The target is a putative pterin-4-alpha-carbinolamine dehydratase from an Actinomycetes bacterium.

Target sequence: MRPQLLTAIELPSQLALIPQWDSNGISISRNFHASSFPAVISWVVSIATESERVDHHPDLDIRWTTLHVILSSHDLGGLTQRDIDLAITIDLICR

Starting binder sequence: SKEEEIKKFKKMREKQLRNLKAMIDILKELGVDEEDIQELIDIFKKVEKIDPDDPKAEEKLREYVLEFIKLYEEFVKKAEEQQ

Co-folded model of the target and the binder:
Amino acid sequence: MRPQLLTAIELPSQLALIPQWDSNGISISRNFHASSFPAVISWVVSIATESERVDHHPDLDIRWTTLHVILSSHDLGGLTQRDIDLAITIDLICR
Amino acid sequence: SKEEEIKKFKKMREKQLRNLKAMIDILKELGVDEEDIQELIDIFKKVEKIDPDDPKAEEKLREYVLEFIKLYEEFVKKAEEQQ
Repeated sequence: MRPQLLTAIELPSQLALIPQWDSNGISISRNFHASSFPAVISWVVSIATESERVDHHPDLDIRWTTLHVILSSHDLGGLTQRDIDLAITIDLICR
Repeated sequence: SKEEEIKKFKKMREKQLRNLKAMIDILKELGVDEEDIQELIDIFKKVEKIDPDDPKAEEKLREYVLEFIKLYEEFVKKAEEQQ
């Protein structure tokens, strides 16, 4: 099943579900702050496992105990439901 | 600190209010009934009135936003079915 870009009607309600994520309309991003470097690595492993399961992969940038995550559907040049769904899962993983 | 928590809440609330306003504008462009629009405006005003010092402020914000989203999606679907 091929993903489609979220429409201008759909996007605001989907972004309202992930209010801690920043959006420019093309990508979404969030910083997560862990208690330790090994905790960040544990989060990354969990995110990688889920990303492989759904075949959708964020950009991850680790700076000591801060994990910066960026999601976009690069092949479509914007945001799809896959970006929103994975962002919700990542919020749960990095709790 | 409590001051930092209040500041974070106010920032998040303002972000959500901008998003809710955009959704109301979309429904107006779709021709949704004014009575339905008013239901969403009433929730918007409840969000504006949340006391940032309330220990349940974040919970109230989340609940109001979820209620808003549910109605928004219902009204969009209704408007699409009438076309």

All structures here are modelled, and every verdict on binding is a prediction drawn from them, not a measurement.

## Design 1

In the starting binder, M12 rests against target P19 and Q20, and I69 against target S13, A16 and L17. What does M12->T + I69->A do?

The modelled interface deteriorates sharply, and the binder cannot be placed reliably. Shrinking both side chains probably removes too much nonpolar surface, though their separate costs are unknown.

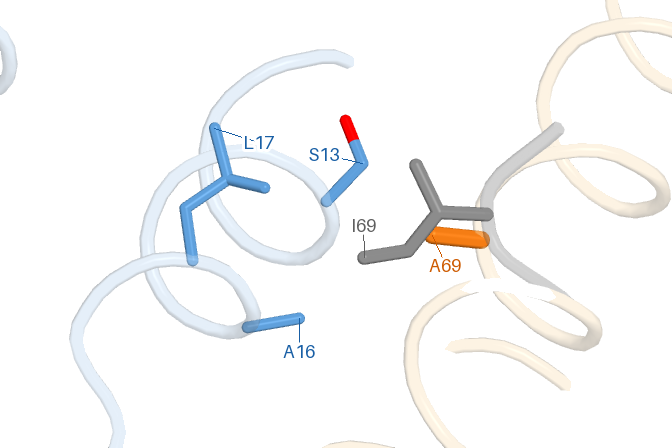
I69->A beside target S13, A16 and L17, with old side chains gray, new ones orange and target residues blue. Dashes in these pictures mark polar contacts in a single prediction; the discussion ignores those that don't recur across predictions.

## Design 2

Binder L30 lies against target I9, while binder V65 grazes target A16. How does L30->F + V65->I fare?

The pair is computed to be unfavorable. F30 still meets I9 and I65 still only grazes A16, so the added bulk finds no new partner. The contacts do not explain the decline.

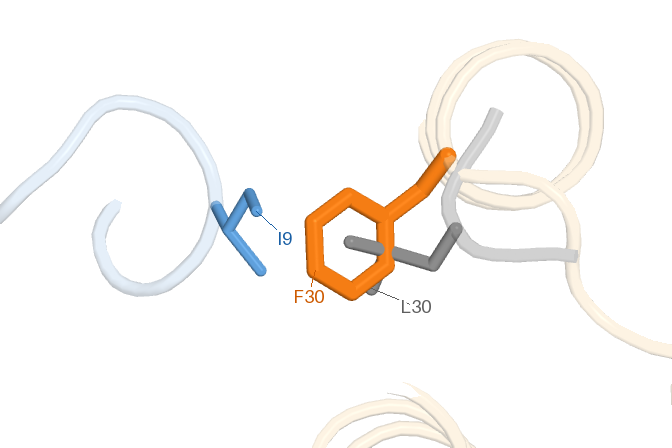
L30->F beside target I9.

## Design 3

Binder L30 and V76 approach target I9 from different helices. What follows from L30->W + V76->M?

The result is computed to be strongly unfavorable. No dependable binding geometry emerges, perhaps because the larger side chains crowd I9 and keep the helices from settling around it.

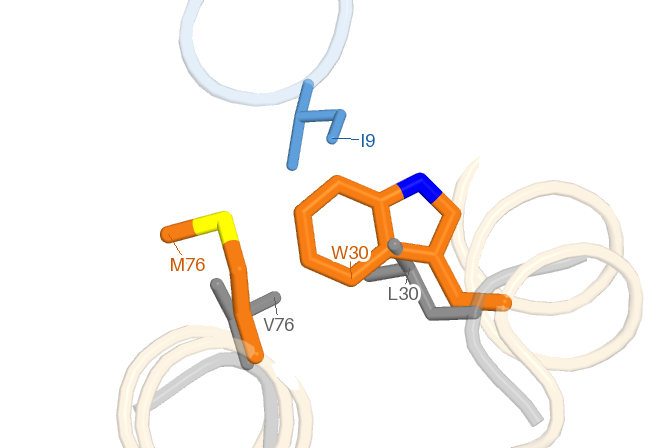
L30->W + V76->M around target I9.

## Design 4

Binder I26 also touches target I9, one helical turn from L30. What is the effect of I26->V + L30->F?

The modelled interface deteriorates badly, leaving the binder's position uncertain. The decline exceeds that of design 2, which shares F30, so shortening I26 may add a cost, although the designs also differ at position 65.

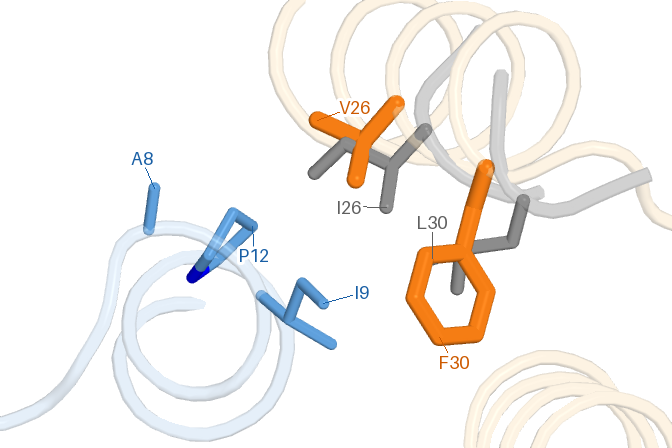
I26->V + L30->F near target A8, I9 and P12.

## Design 5

Binder N19 touches target P12 and hydrogen-bonds to its backbone, while binder I69 covers target S13, A16 and L17. How does N19->P + I69->L compare with the start?

It is computed to be unfavorable. L69 keeps the same partners, and binder P19 touches target P12 and A16 without the hydrogen bond. Binder K15 also loses its bonds to the backbone of target P19 and W21, plausibly because proline distorts the helix carrying it.

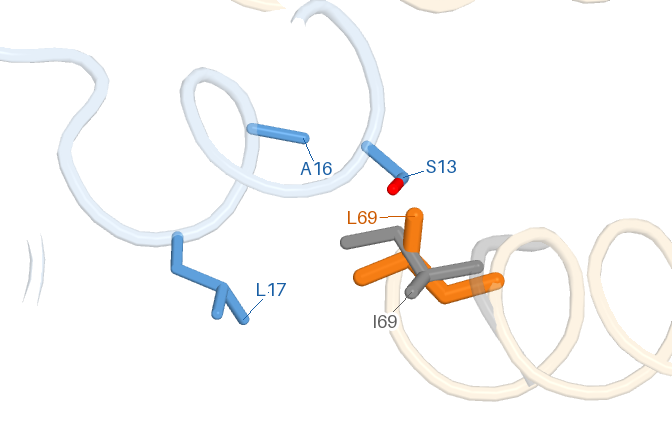
I69->L beside target S13, A16 and L17.

## Design 6

Binder M12 contacts target P19 and Q20, and binder V76 contacts target I9. What happens with M12->V + V76->T?

The modelled interface improves, making this the best design so far, and both mutations carry forward. V12 still meets P19, though no longer Q20, and T76 stays against I9. A compact valine may suit the proline ring better than flexible methionine, but the contacts offer no clear explanation and neither mutation is tested alone.

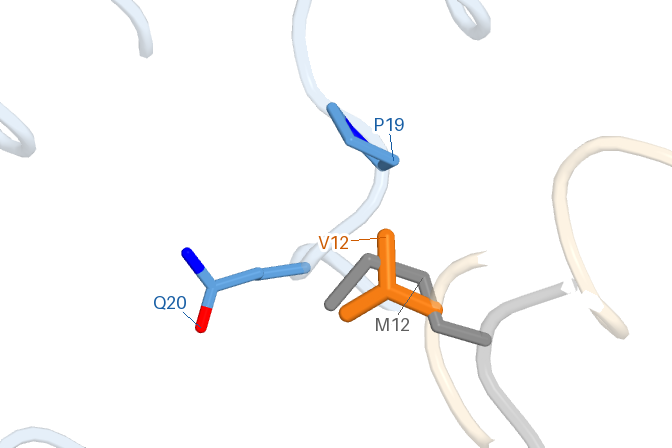
M12->V beside target P19 and Q20.

## Design 7

Binder Q16 touches target A16 and P19 and hydrogen-bonds to the A16 backbone; binder N19 bonds to the backbone of target P12. What does Q16->R + N19->I bring?

Against design 6, it is computed to be highly unfavorable. Binder I19 spreads over target P12, L15 and A16, but R16 keeps only target P19. The original residues' hydrogen bonds vanish, as do those from binder K15 to the target backbone. A long, charged arginine may fit poorly beside this nonpolar patch and the neighboring lysine.

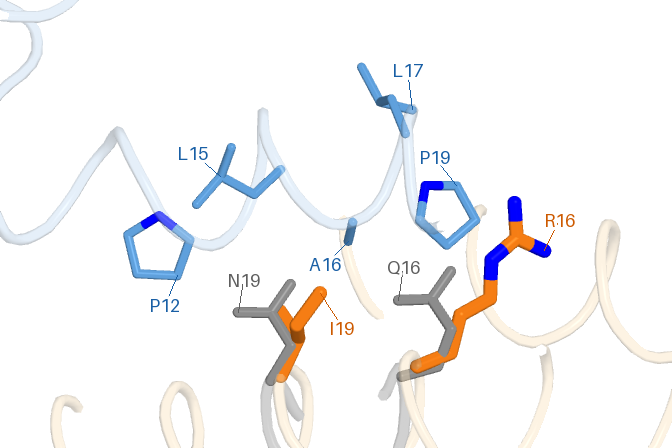
Q16->R + N19->I near target P12, L15, A16, L17 and P19.

## Design 8

Binder K15 hydrogen-bonds to the backbone of target P19 and W21 and forms a salt bridge with target D22. Binder Q16 meets target A16 and P19. How does K15->P + Q16->E turn out?

The modelled interface deteriorates greatly. Binder P15 makes no lasting contact, E16 touches only target P19, and binder V12 loses that proline. Removing the lysine's amino group and interrupting the helix are likely causes, though the new negative charge may contribute.

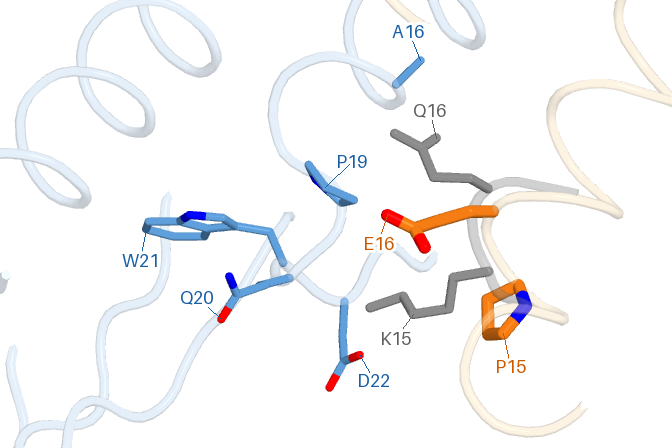
K15->P + Q16->E near target A16, P19, Q20, W21 and D22.

## Design 9

Binder M23 sits against target P12 and S13, while binder E73 brushes target S13 and Q14. What comes of M23->F + E73->K?

The combination is computed to be very unfavorable, and no trustworthy arrangement of the complex results. A rigid ring may not fit where methionine can bend, but the charge reversal could also be responsible.

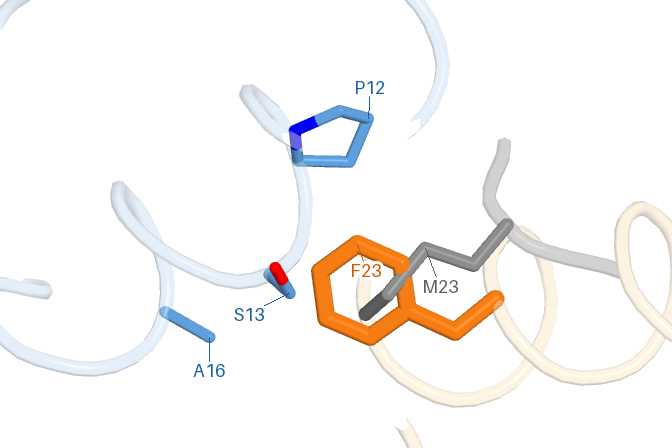
M23->F near target P12, S13 and A16.

## Design 10

Binder Q16 and N19 hydrogen-bond to the backbone of target A16 and P12, respectively, and Q16 also touches target P19. What does Q16->I + N19->I do?

The modelled interface improves over design 6, so both isoleucines stay in the best design so far. I16 rests on target P19, and I19 covers target P12, L15 and A16, while binder I69 loses A16. Nonpolar packing appears to outweigh the lost hydrogen bonds. Design 7 differs only at position 16, so isoleucine is predicted to suit that site far better than arginine.

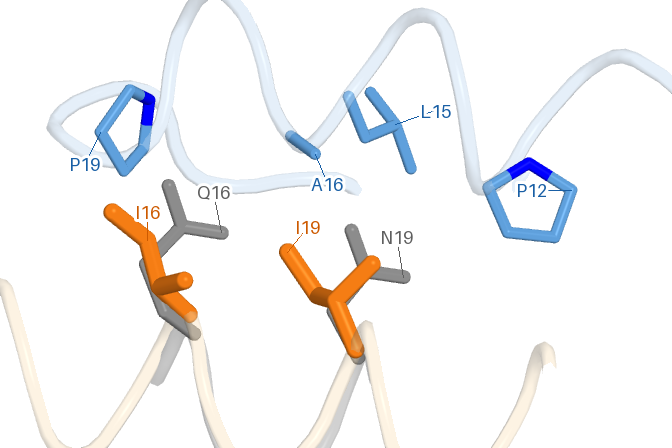
Q16->I + N19->I near target P12, L15, A16 and P19.

## Design 11

Binder I16 now leans on target P19, and binder E73 lightly touches target S13 and Q14. How does I16->Q + E73->L fare?

Relative to design 10, it is computed to be unfavorable. Q16 regains its bond to the target A16 backbone, binder I69 recovers A16, and L73 merely grazes S13. However, binder K15 loses its packing on target P19 and its bonds to the P19 and W21 backbone, which may outweigh those gains.

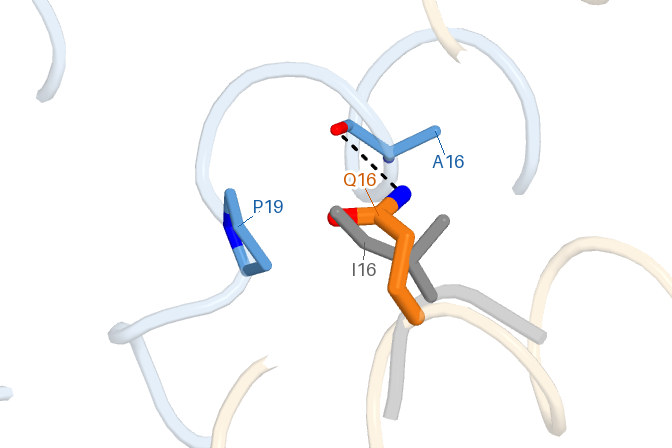
I16->Q beside target A16 and P19.

## Design 12

Binder E34, in the second helix, has no lasting target contact, while binder I69 touches target S13 and L17. What is the result of E34->P + I69->V?

The modelled interface is essentially unchanged, and design 10 remains the best design so far. P34 stays clear of the target, and V69 keeps S13 but loses L17, suggesting that this contact is dispensable here.

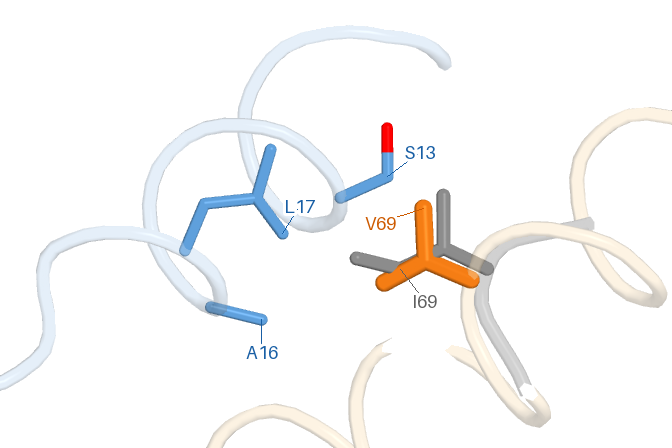
I69->V near target S13, A16 and L17.

## Design 13

Binder K8 only skims target Q20, and binder I16 lies on target P19. What happens with K8->E + I16->Q?

The pair is computed to be about neutral and is not kept. E8 hydrogen-bonds to Q20, Q16 touches target A16 and P19 and bonds to the A16 backbone, and binder I69 regains A16. Unlike in design 11, binder K15 keeps its bonds. Glutamine therefore seems workable at 16, depending on the accompanying mutation.

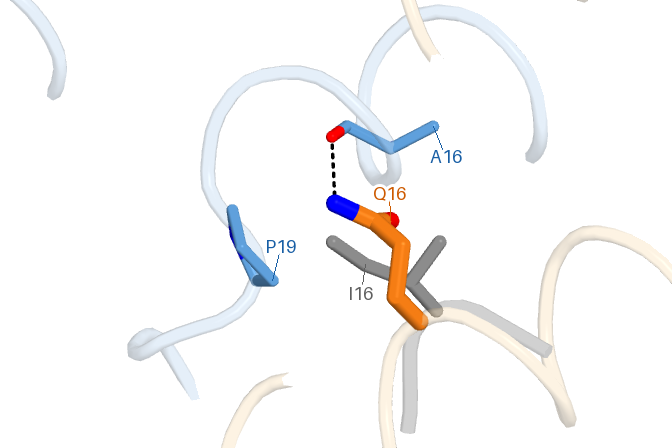
I16->Q beside target A16 and P19.

## Design 14

Binder I6 makes no persistent target contact, whereas binder I16 meets target P19. Where does I6->V + I16->R lead?

The modelled interface deteriorates steeply. Yet R16 touches P19 and bonds to the target A16 backbone, binder I69 regains A16, and V6 stays off the target. These contacts do not explain the loss. Together with design 7, it suggests a cost for arginine's charge or bulk, although V6 could also loosen the binder's fold.

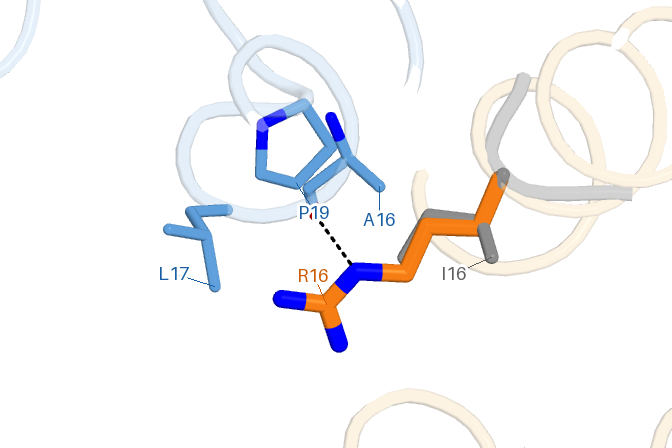
I16->R near target A16, L17 and P19.

## Design 15

Binder Y64 has no regular contact with the target, and binder I69 reaches target S13 and L17. What does Y64->L + I69->V change?

The modelled interface holds roughly level, and neither mutation is kept. L64 stays off the target and V69 retains only S13. As in design 12, a slightly smaller branched side chain appears sufficient at 69.

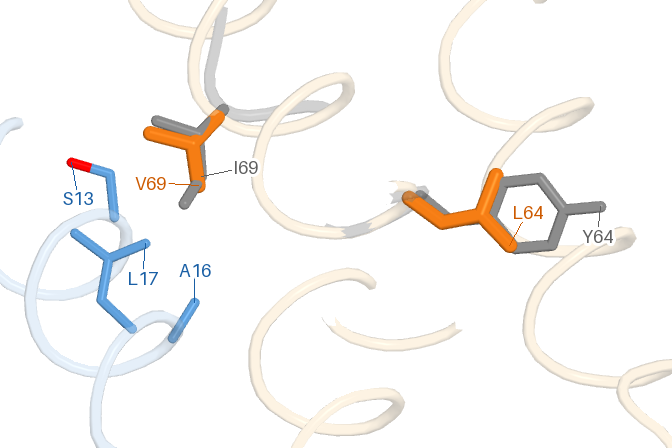
Y64->L + I69->V, shown with target S13, A16 and L17.

## Design 16

Binder K8 brushes target Q20, and binder L66 brushes target L17. How does K8->I + L66->F perform?

It is computed to be strongly unfavorable. I8 falls out of contact, while F66 packs against L17. The contacts alone do not explain this; the ring might disturb the binder's helix packing, or isoleucine might suit position 8 poorly.

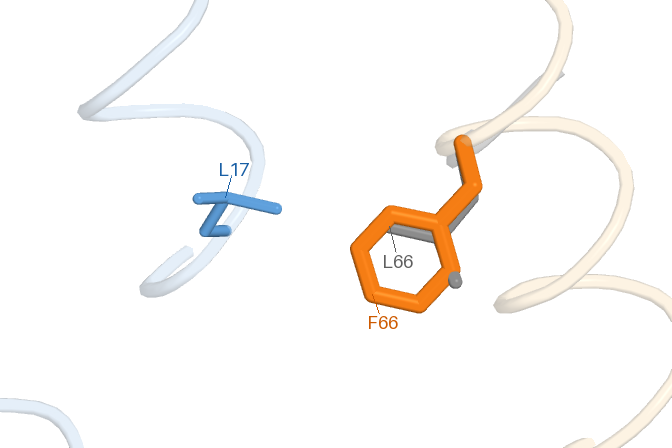
L66->F beside target L17.

## What the predictions favor

Design 10 is the best overall, with a confidently modelled interface and far better predicted binding than the start. It carries M12->V + Q16->I + N19->I + V76->T.

Final binder sequence: SKEEEIKKFKKVREKILRILKAMIDILKELGVDEEDIQELIDIFKKVEKIDPDDPKAEEKLREYVLEFIKLYEEFTKKAEEQQ

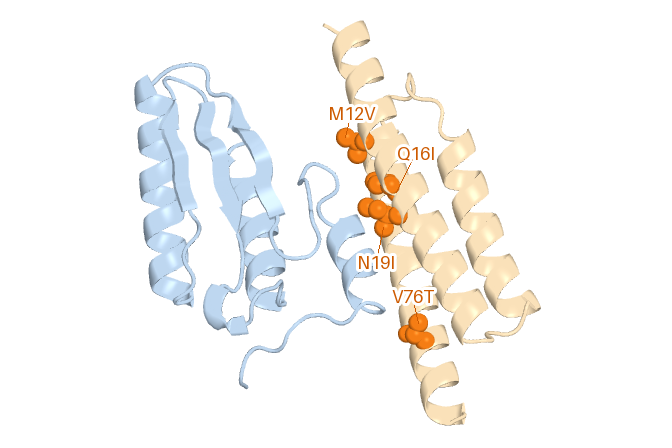
The final complex, with the target pale blue, the binder pale orange and side chains that differ from the start as orange spheres.

The predictions favor compact nonpolar side chains along the target's short helix and adjoining loop: binder V12 and I16 against target P19, and binder I19 across target P12, L15 and A16. Glutamine can also serve at 16 alongside E8. Binder K15 supplies the polar anchor, reaching target D22 and the backbone of P19 and W21; every design seen to lose those backbone bonds fares worse.

Flexible binder M23 covers target P12 and S13, binder V65 meets target A16, and isoleucine or valine suits position 69 beside target S13. Around target I9, the favored arrangement is binder L30, a small T76 and Y72, which hydrogen-bonds to the I9 backbone.

The predictions argue against arginine at binder position 16, proline at 15 or 19, and aromatic replacements at 23, 30 or 66. They also discourage shrinking I26 or cutting I69 to alanine. These cautions come from paired mutations, and only the one against arginine rests on a comparison isolating a single position.